# Tuning a minibinder's side chains against ribonuclease VapC

The target is the bacterial ribonuclease VapC: MILVDANLLIYARVSSLPQHPRARDWLDARLNESRKVGLPWVSLLGFARLATNRRIFERPLSIQQAWRQIESWLSTANVWIPIPTERHKEILSTLIQHIPEGGNLVPDADLAALAIEHGLILYSTDRDFARFPELHWENPL

The starting design is a minibinder of 88 residues: QNLTKKEAEKAVKETEKLMKKVNKKYGFEEEDLPKKIKKMSPKEKKKLAIYLQAKKIFKRAKKSKEEAEDFADEYFFAIQLLKDVLNN

Co-folded model of the target and the binder:
Amino acid sequence: MILVDANLLIYARVSSLPQHPRARDWLDARLNESRKVGLPWVSLLGFARLATNRRIFERPLSIQQAWRQIESWLSTANVWIPIPTERHKEILSTLIQHIPEGGNLVPDADLAALAIEHGLILYSTDRDFARFPELHWENPL
Amino acid sequence: QNLTKKEAEKAVKETEKLMKKVNKKYGFEEEDLPKKIKKMSPKEKKKLAIYLQAKKIFKRAKKSKEEAEDFADEYFFAIQLLKDVLNN
């Protein structure tokens, strides 16, 4: 079972990005398998926030387009929304020790904890995830 | 996400630092770039395209600096793109 970060969702949907063809094909293939695909709210809402941002994209999605895309992914038979379990706090406490810098790495640690507690492979292009020893992380692109 | 002026200045400095690292490693801002492009592998051409996208986002965010509270996502997305070029 897998977990997908926000940037991969952005790359898969936003055709102006150089990563789009490979990310689209990768995500489409994962959505057509029997293996479950975890799309957490932090990734879904991160996608919506960034894809609608006119300062990032010359032709941003409207909020309706972003939301329709989210609904389409969530309607897919093998998609589910992983949420924190009772183990989240203790796992995150361990991961915090690997980010002495803090800051923008804190959300990375949170997503990593979510992957670990559910036994998921996290897919992301962000090499910063390599710092978490119990995390199974892969770059699919 | 909104930034204070101090946080915005830090994000600008980090973005500029990462762009400098990419240019030192790959030469994407060098005068002979057109000749280099002909010799680039598909992977290197993709890295150049990602770099140019990050640079575009950064320049647009920097021109709108007086509205600092609106730039967090722009800078952090550009930073992530530049990190992807350096690390992948």

The binder meets VapC mainly through helices 3 and 4. Helix 3 runs past target residues L17, P18, Q19 and R22 to the target loop spanning R54 to E58. Helix 4 touches the same loop, lies against the target's I10 and Y11, and reaches its T125 to D128 stretch. All structures and outcomes here are computed predictions rather than laboratory measurements.

## 1. I57R

With I57R in helix 3, predicted binding is far weaker. The isoleucine rests against the target's I56, whereas the arginine variant cannot be placed reliably on VapC. A long, charged side chain probably fits poorly into this nonpolar contact. The starting design remains the best design so far.

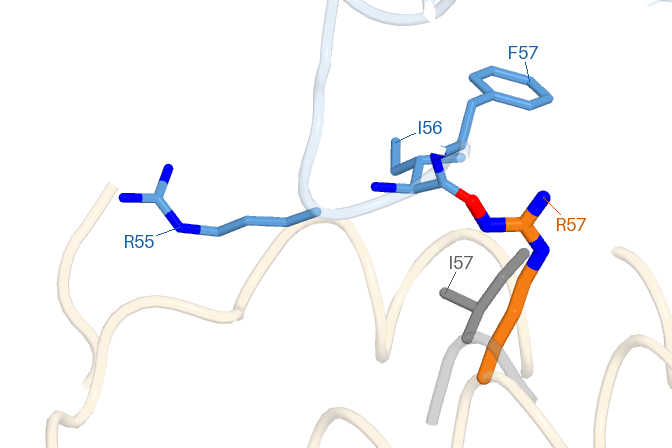
I57R is shown near target residues R55, I56 and F57, with the old side chain gray, the new one orange and the target's residues blue. In every panel, a dashed line is a polar contact in that particular model; a bond that most other predictions lack is treated as absent in the text.

## 2. K43E

K43E, also in helix 3, is expected to enhance affinity. The lysine has no consistent partner on the target, while the glutamate just reaches VapC's R22. Farther along, binder R60 gains a salt bridge with target E58. Replacing a positive charge with a negative one near an arginine plausibly helps even without close contact. The edit is carried forward.

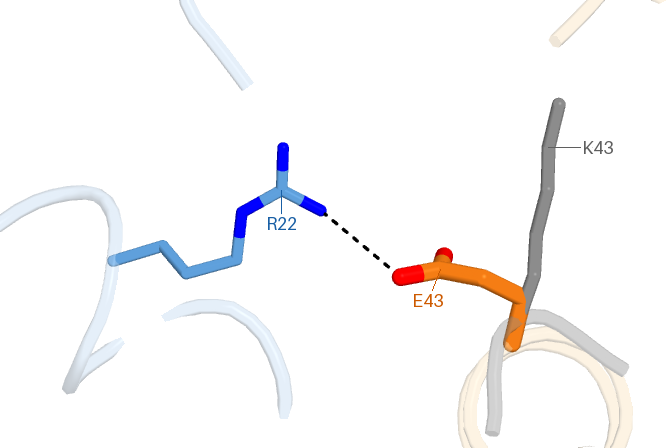
K43E is shown with target residue R22.

## 3. N88T

N88T, at the binder's C-terminus, leaves predicted binding about the same. The asparagine hydrogen bonds to the target's N139 and T125 backbone, and threonine keeps neither bond. Such bonds may be worth little at a chain end, where water competes for them. N88 stays.

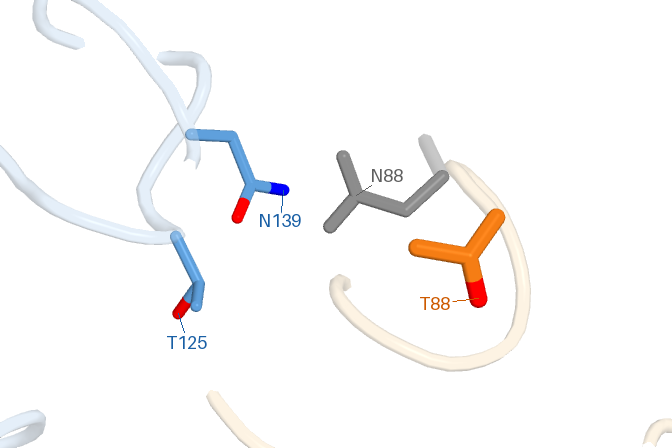
N88T appears beside target residues T125 and N139.

## 4. F77H

The variant with F77H in helix 4 is predicted to bind far worse. Phenylalanine nestles among target residues N7, I10, Y11, I56 and F57, but with histidine no dependable bound arrangement emerges. The smaller, more polar ring is probably a poor match for this largely hydrophobic pocket. F77 is retained.

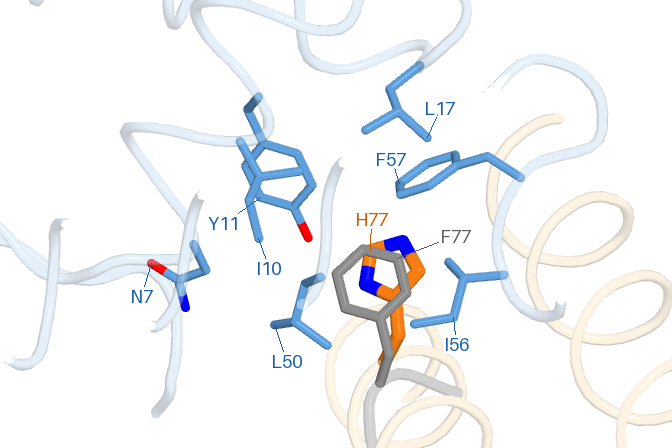
F77H is shown among target residues including I10, Y11, I56 and F57.

## 5. K47L

Predicted affinity is essentially unchanged by K47L in helix 3. Neither lysine nor leucine makes lasting contact with VapC, so the added hydrophobic surface seems to have nothing on the target to cover. The edit is set aside.

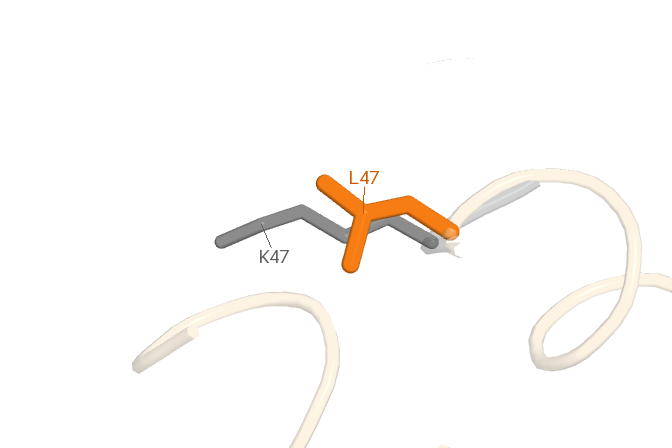
K47L is shown with no target residue close enough to draw.

## 6. K46Y

With K46Y in helix 3, predicted binding is stronger. The lysine holds its positive charge near the target's R22, while tyrosine lies against both R22 and Q19. The edit likely removes repulsion and adds a broad contact surface at once.

Elsewhere, binder R60 gains a hydrogen bond to the backbone of target R54 and binder F77 reaches target L17, though binder E74 loses a hydrogen bond to target N53. The best design so far now carries K43E+K46Y.

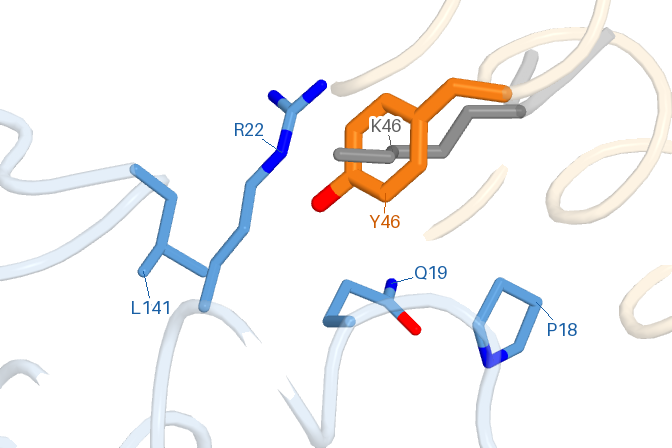
K46Y is shown with target residues P18, Q19, R22 and L141.

## 7. F77Y

F77Y is expected to reduce affinity greatly. Phenylalanine touches the target's N7, I10, Y11, L17, I56 and F57, of which tyrosine keeps only I56. Binder L81 also loses target Y11, and at target E58 a salt bridge from binder K56 replaces contact with binder R60. Tyrosine adds just a hydroxyl, so together with the histidine result this suggests a pocket that tolerates polar groups poorly. The edit is dropped.

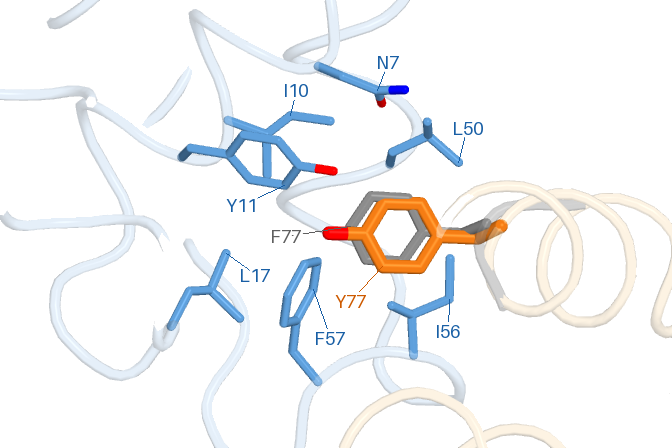
F77Y appears among target residues including I10, Y11, L17, I56 and F57.

## 8. S64W

The design with S64W in helix 3 is expected to be a weaker binder. Serine only grazes the target's R55, while tryptophan leans against it. The contacts do not explain the loss, but they show that more contact need not improve a prediction. S64 stays.

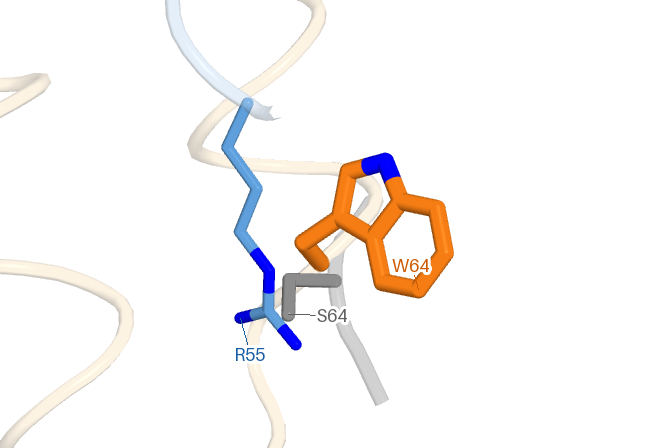
S64W is shown beside target residue R55.

## 9. I50E

I50E in helix 3 makes predicted binding much weaker. Isoleucine covers the target's P18 and Q19, and glutamate trades that packing for a hydrogen bond to Q19. Binder R60 also loses its bond to the backbone of target R54 and settles against target R55. The new hydrogen bond probably cannot repay the lost nonpolar contact and the cost of partly burying a charge. I50 is kept.

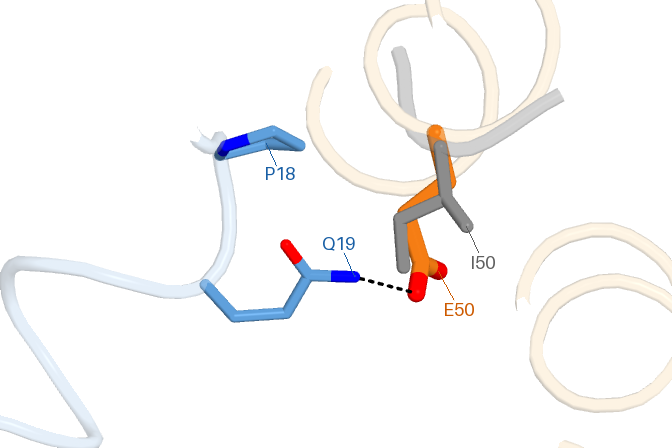
I50E is shown with target residues P18 and Q19.

## 10. D70E

With D70E, in the loop before helix 4, the design is predicted to bind about as well as before. Aspartate only brushes the target's R55, while the longer glutamate forms a salt bridge with it. Binder K56 also pairs with target E58. Exposed ion pairs often give little net gain because water already solvates both partners, which may apply here. The edit is not kept.

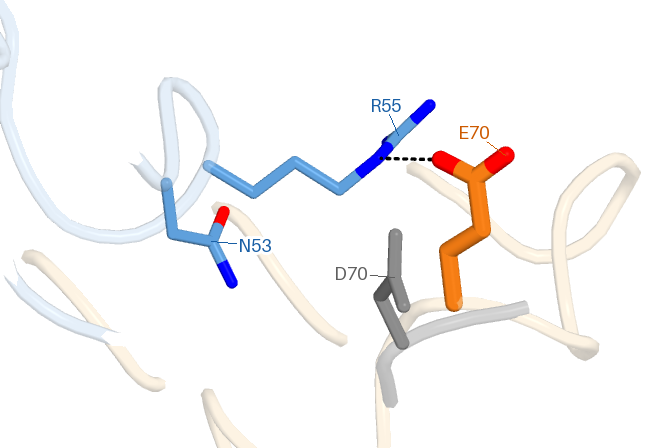
D70E appears near target residues N53 and R55.

## 11. D73E

D73E in helix 4 has no clear effect on predicted affinity. Both acids form a salt bridge with target R49 and touch target L50. Glutamate adds some packing against R49, and binder K56 pairs with target E58. The position appears to accept either length of acidic side chain, and D73 stays.

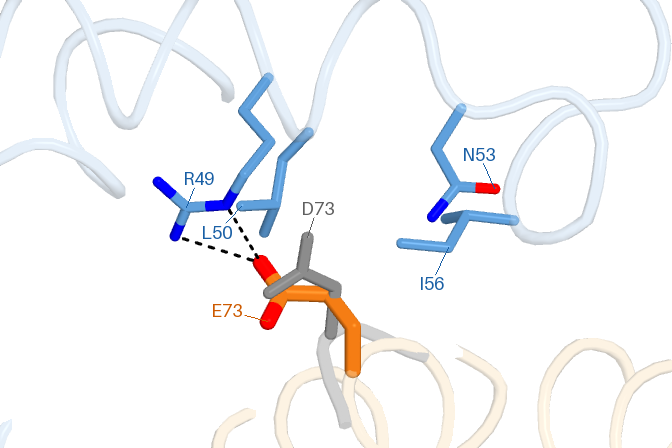
D73E is shown with target residues R49, L50, N53 and I56.

## 12. Q53E

Predicted binding holds level with Q53E in helix 3. Glutamine and glutamate both rest on the target's L17, suggesting that their shared shape matters more here than charge. Binder R60 moves from target R54 and E58 to target R55 and the I56 backbone, with no evident net effect. The best design so far is unchanged.

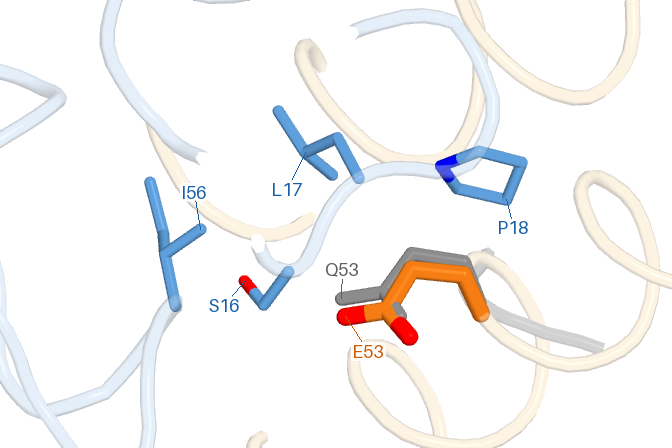
Q53E is shown near target residues S16, L17, P18 and I56.

## 13. I50Q

The I50Q variant is predicted to bind worse. Glutamine stays against the target's P18 and Q19 and adds a hydrogen bond to Q19. Binder K56 gains a salt bridge with target E58, while binder R60 loses its bond to the backbone of target R54. The loss is smaller than with glutamate, consistent with a patch that prefers a nonpolar partner and penalizes charge more than neutral polarity. Isoleucine remains.

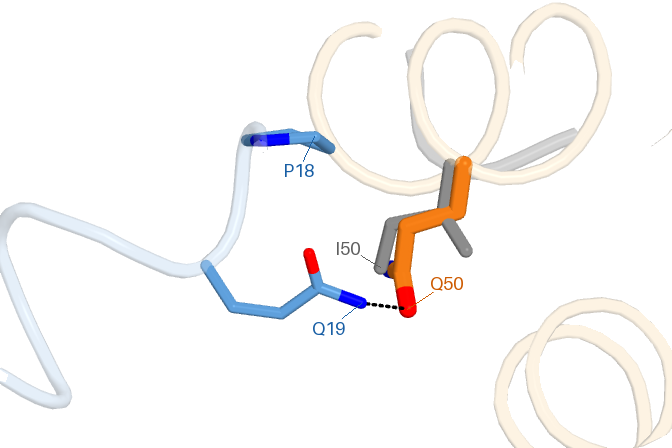
I50Q appears beside target residues P18 and Q19.

## 14. I50Y

I50Y is expected to give a far weaker binder. Like isoleucine, tyrosine contacts target P18 and Q19, but the binder shifts on VapC. Binder E43 loses a salt bridge to target R22, binder Y46 comes away from that arginine, and binder R60 loses its bond to the backbone of target R54. The ring is probably too bulky, so size seems to matter here alongside polarity. The edit is discarded.

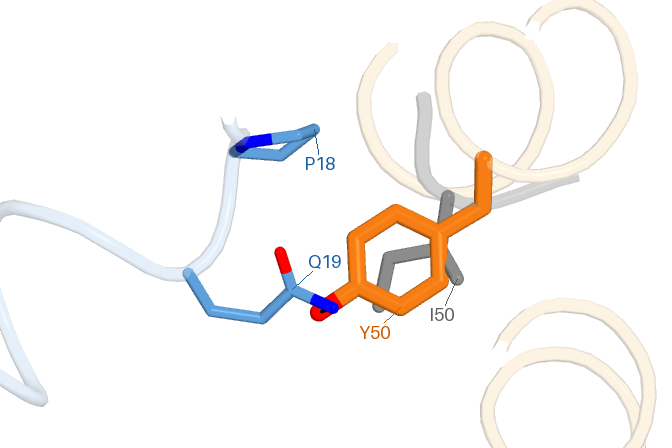
I50Y is shown with target residues P18 and Q19.

## 15. Y46N

Y46N is expected to reduce affinity. Tyrosine lies along the target's Q19 and R22, whereas the shorter asparagine only skims its P18. Binder R60 also loses contact with target E58. Since both side chains are neutral, tyrosine's advantage likely includes the reach and surface of its ring, beyond simply lacking a positive charge. Y46 stays.

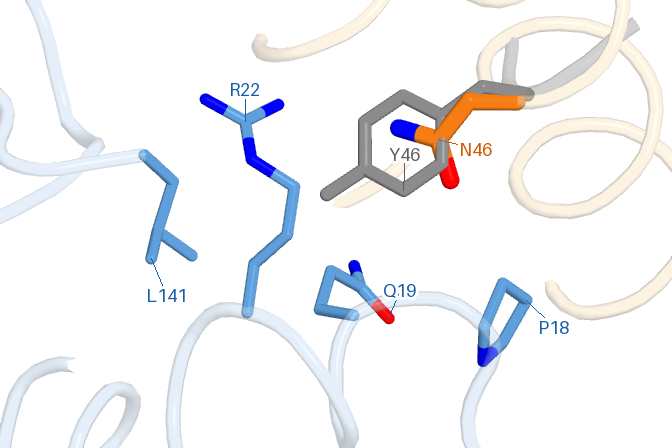
Y46N is shown near target residues P18, Q19, R22 and L141.

## 16. E66K

With E66K in helix 3, predicted binding is much the same. Glutamate makes only glancing contact with target R55, and lysine brings a like charge close to it. Water may screen the repulsion, or the flexible side chains may adjust. The edit is not carried forward.

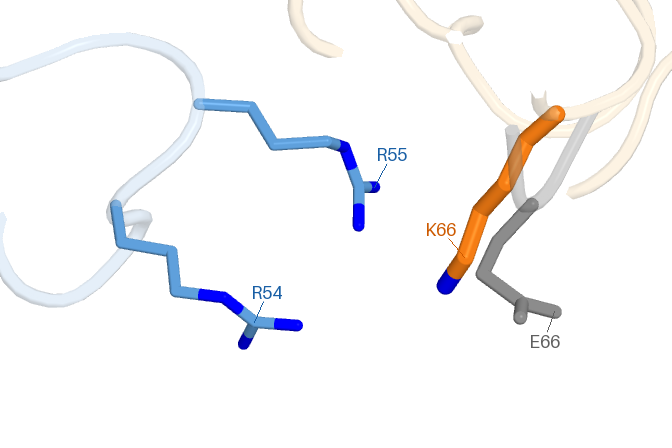
E66K appears with target residues R54 and R55.

## 17. L3Y

The variant with L3Y, in the binder's N-terminal loop, is predicted to bind better. Neither leucine nor tyrosine has a persistent contact with VapC, although binder K56 gains a salt bridge with target E58. That bridge also appears in variants that do not improve, so the contacts leave this gain unexplained. An indirect effect on the binder's fold is possible. The edit is kept.

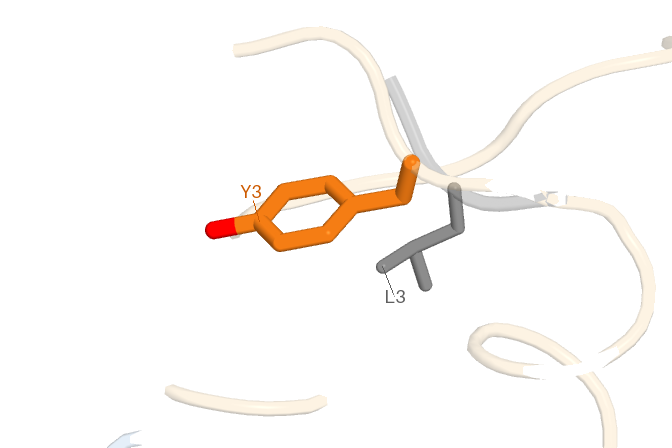
L3Y is shown with no target residue near enough to draw.

## The final design and what the target favors

The overall best design carries L3Y+K43E+K46Y and is predicted to bind far better than the start, with a confidently modelled interface.

Its sequence is: QNYTKKEAEKAVKETEKLMKKVNKKYGFEEEDLPKKIKKMSPEEKYKLAIYLQAKKIFKRAKKSKEEAEDFADEYFFAIQLLKDVLNN

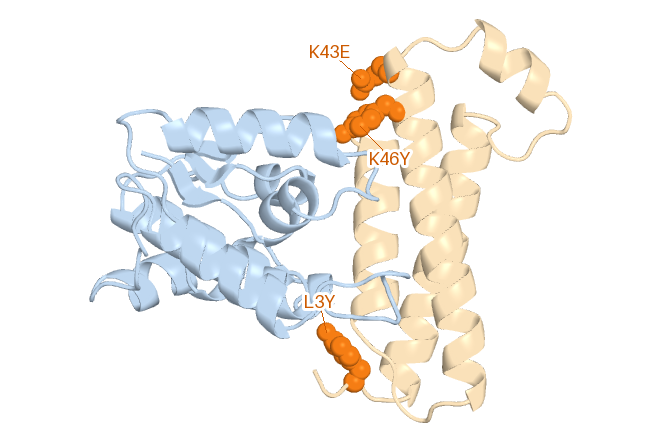
The final complex shows the target in pale blue and the binder in pale orange, with the side chains changed by L3Y+K43E+K46Y as orange spheres.

The predictions favor a closely fitted nonpolar core at binder positions 50, 57 and 77. Position 77 does best with phenylalanine in the pocket lined by target I10, Y11, L17, I56 and F57. Isoleucine suits position 57, against target I56, and position 50, against target P18 and Q19. Polar or charged replacements in this core are best avoided, even when they add a hydrogen bond, as are bulky rings at positions 50 and 64.

Around target R22, the predictions prefer an acid at binder position 43 and an aromatic ring at 46 to lysine at either. They also favor tyrosine at position 3, for reasons the interface does not reveal. Binder positions 47, 53, 66, 70, 73 and 88 tolerate the edits tried, and an extra salt bridge at the rim is not in itself enough to strengthen predicted binding.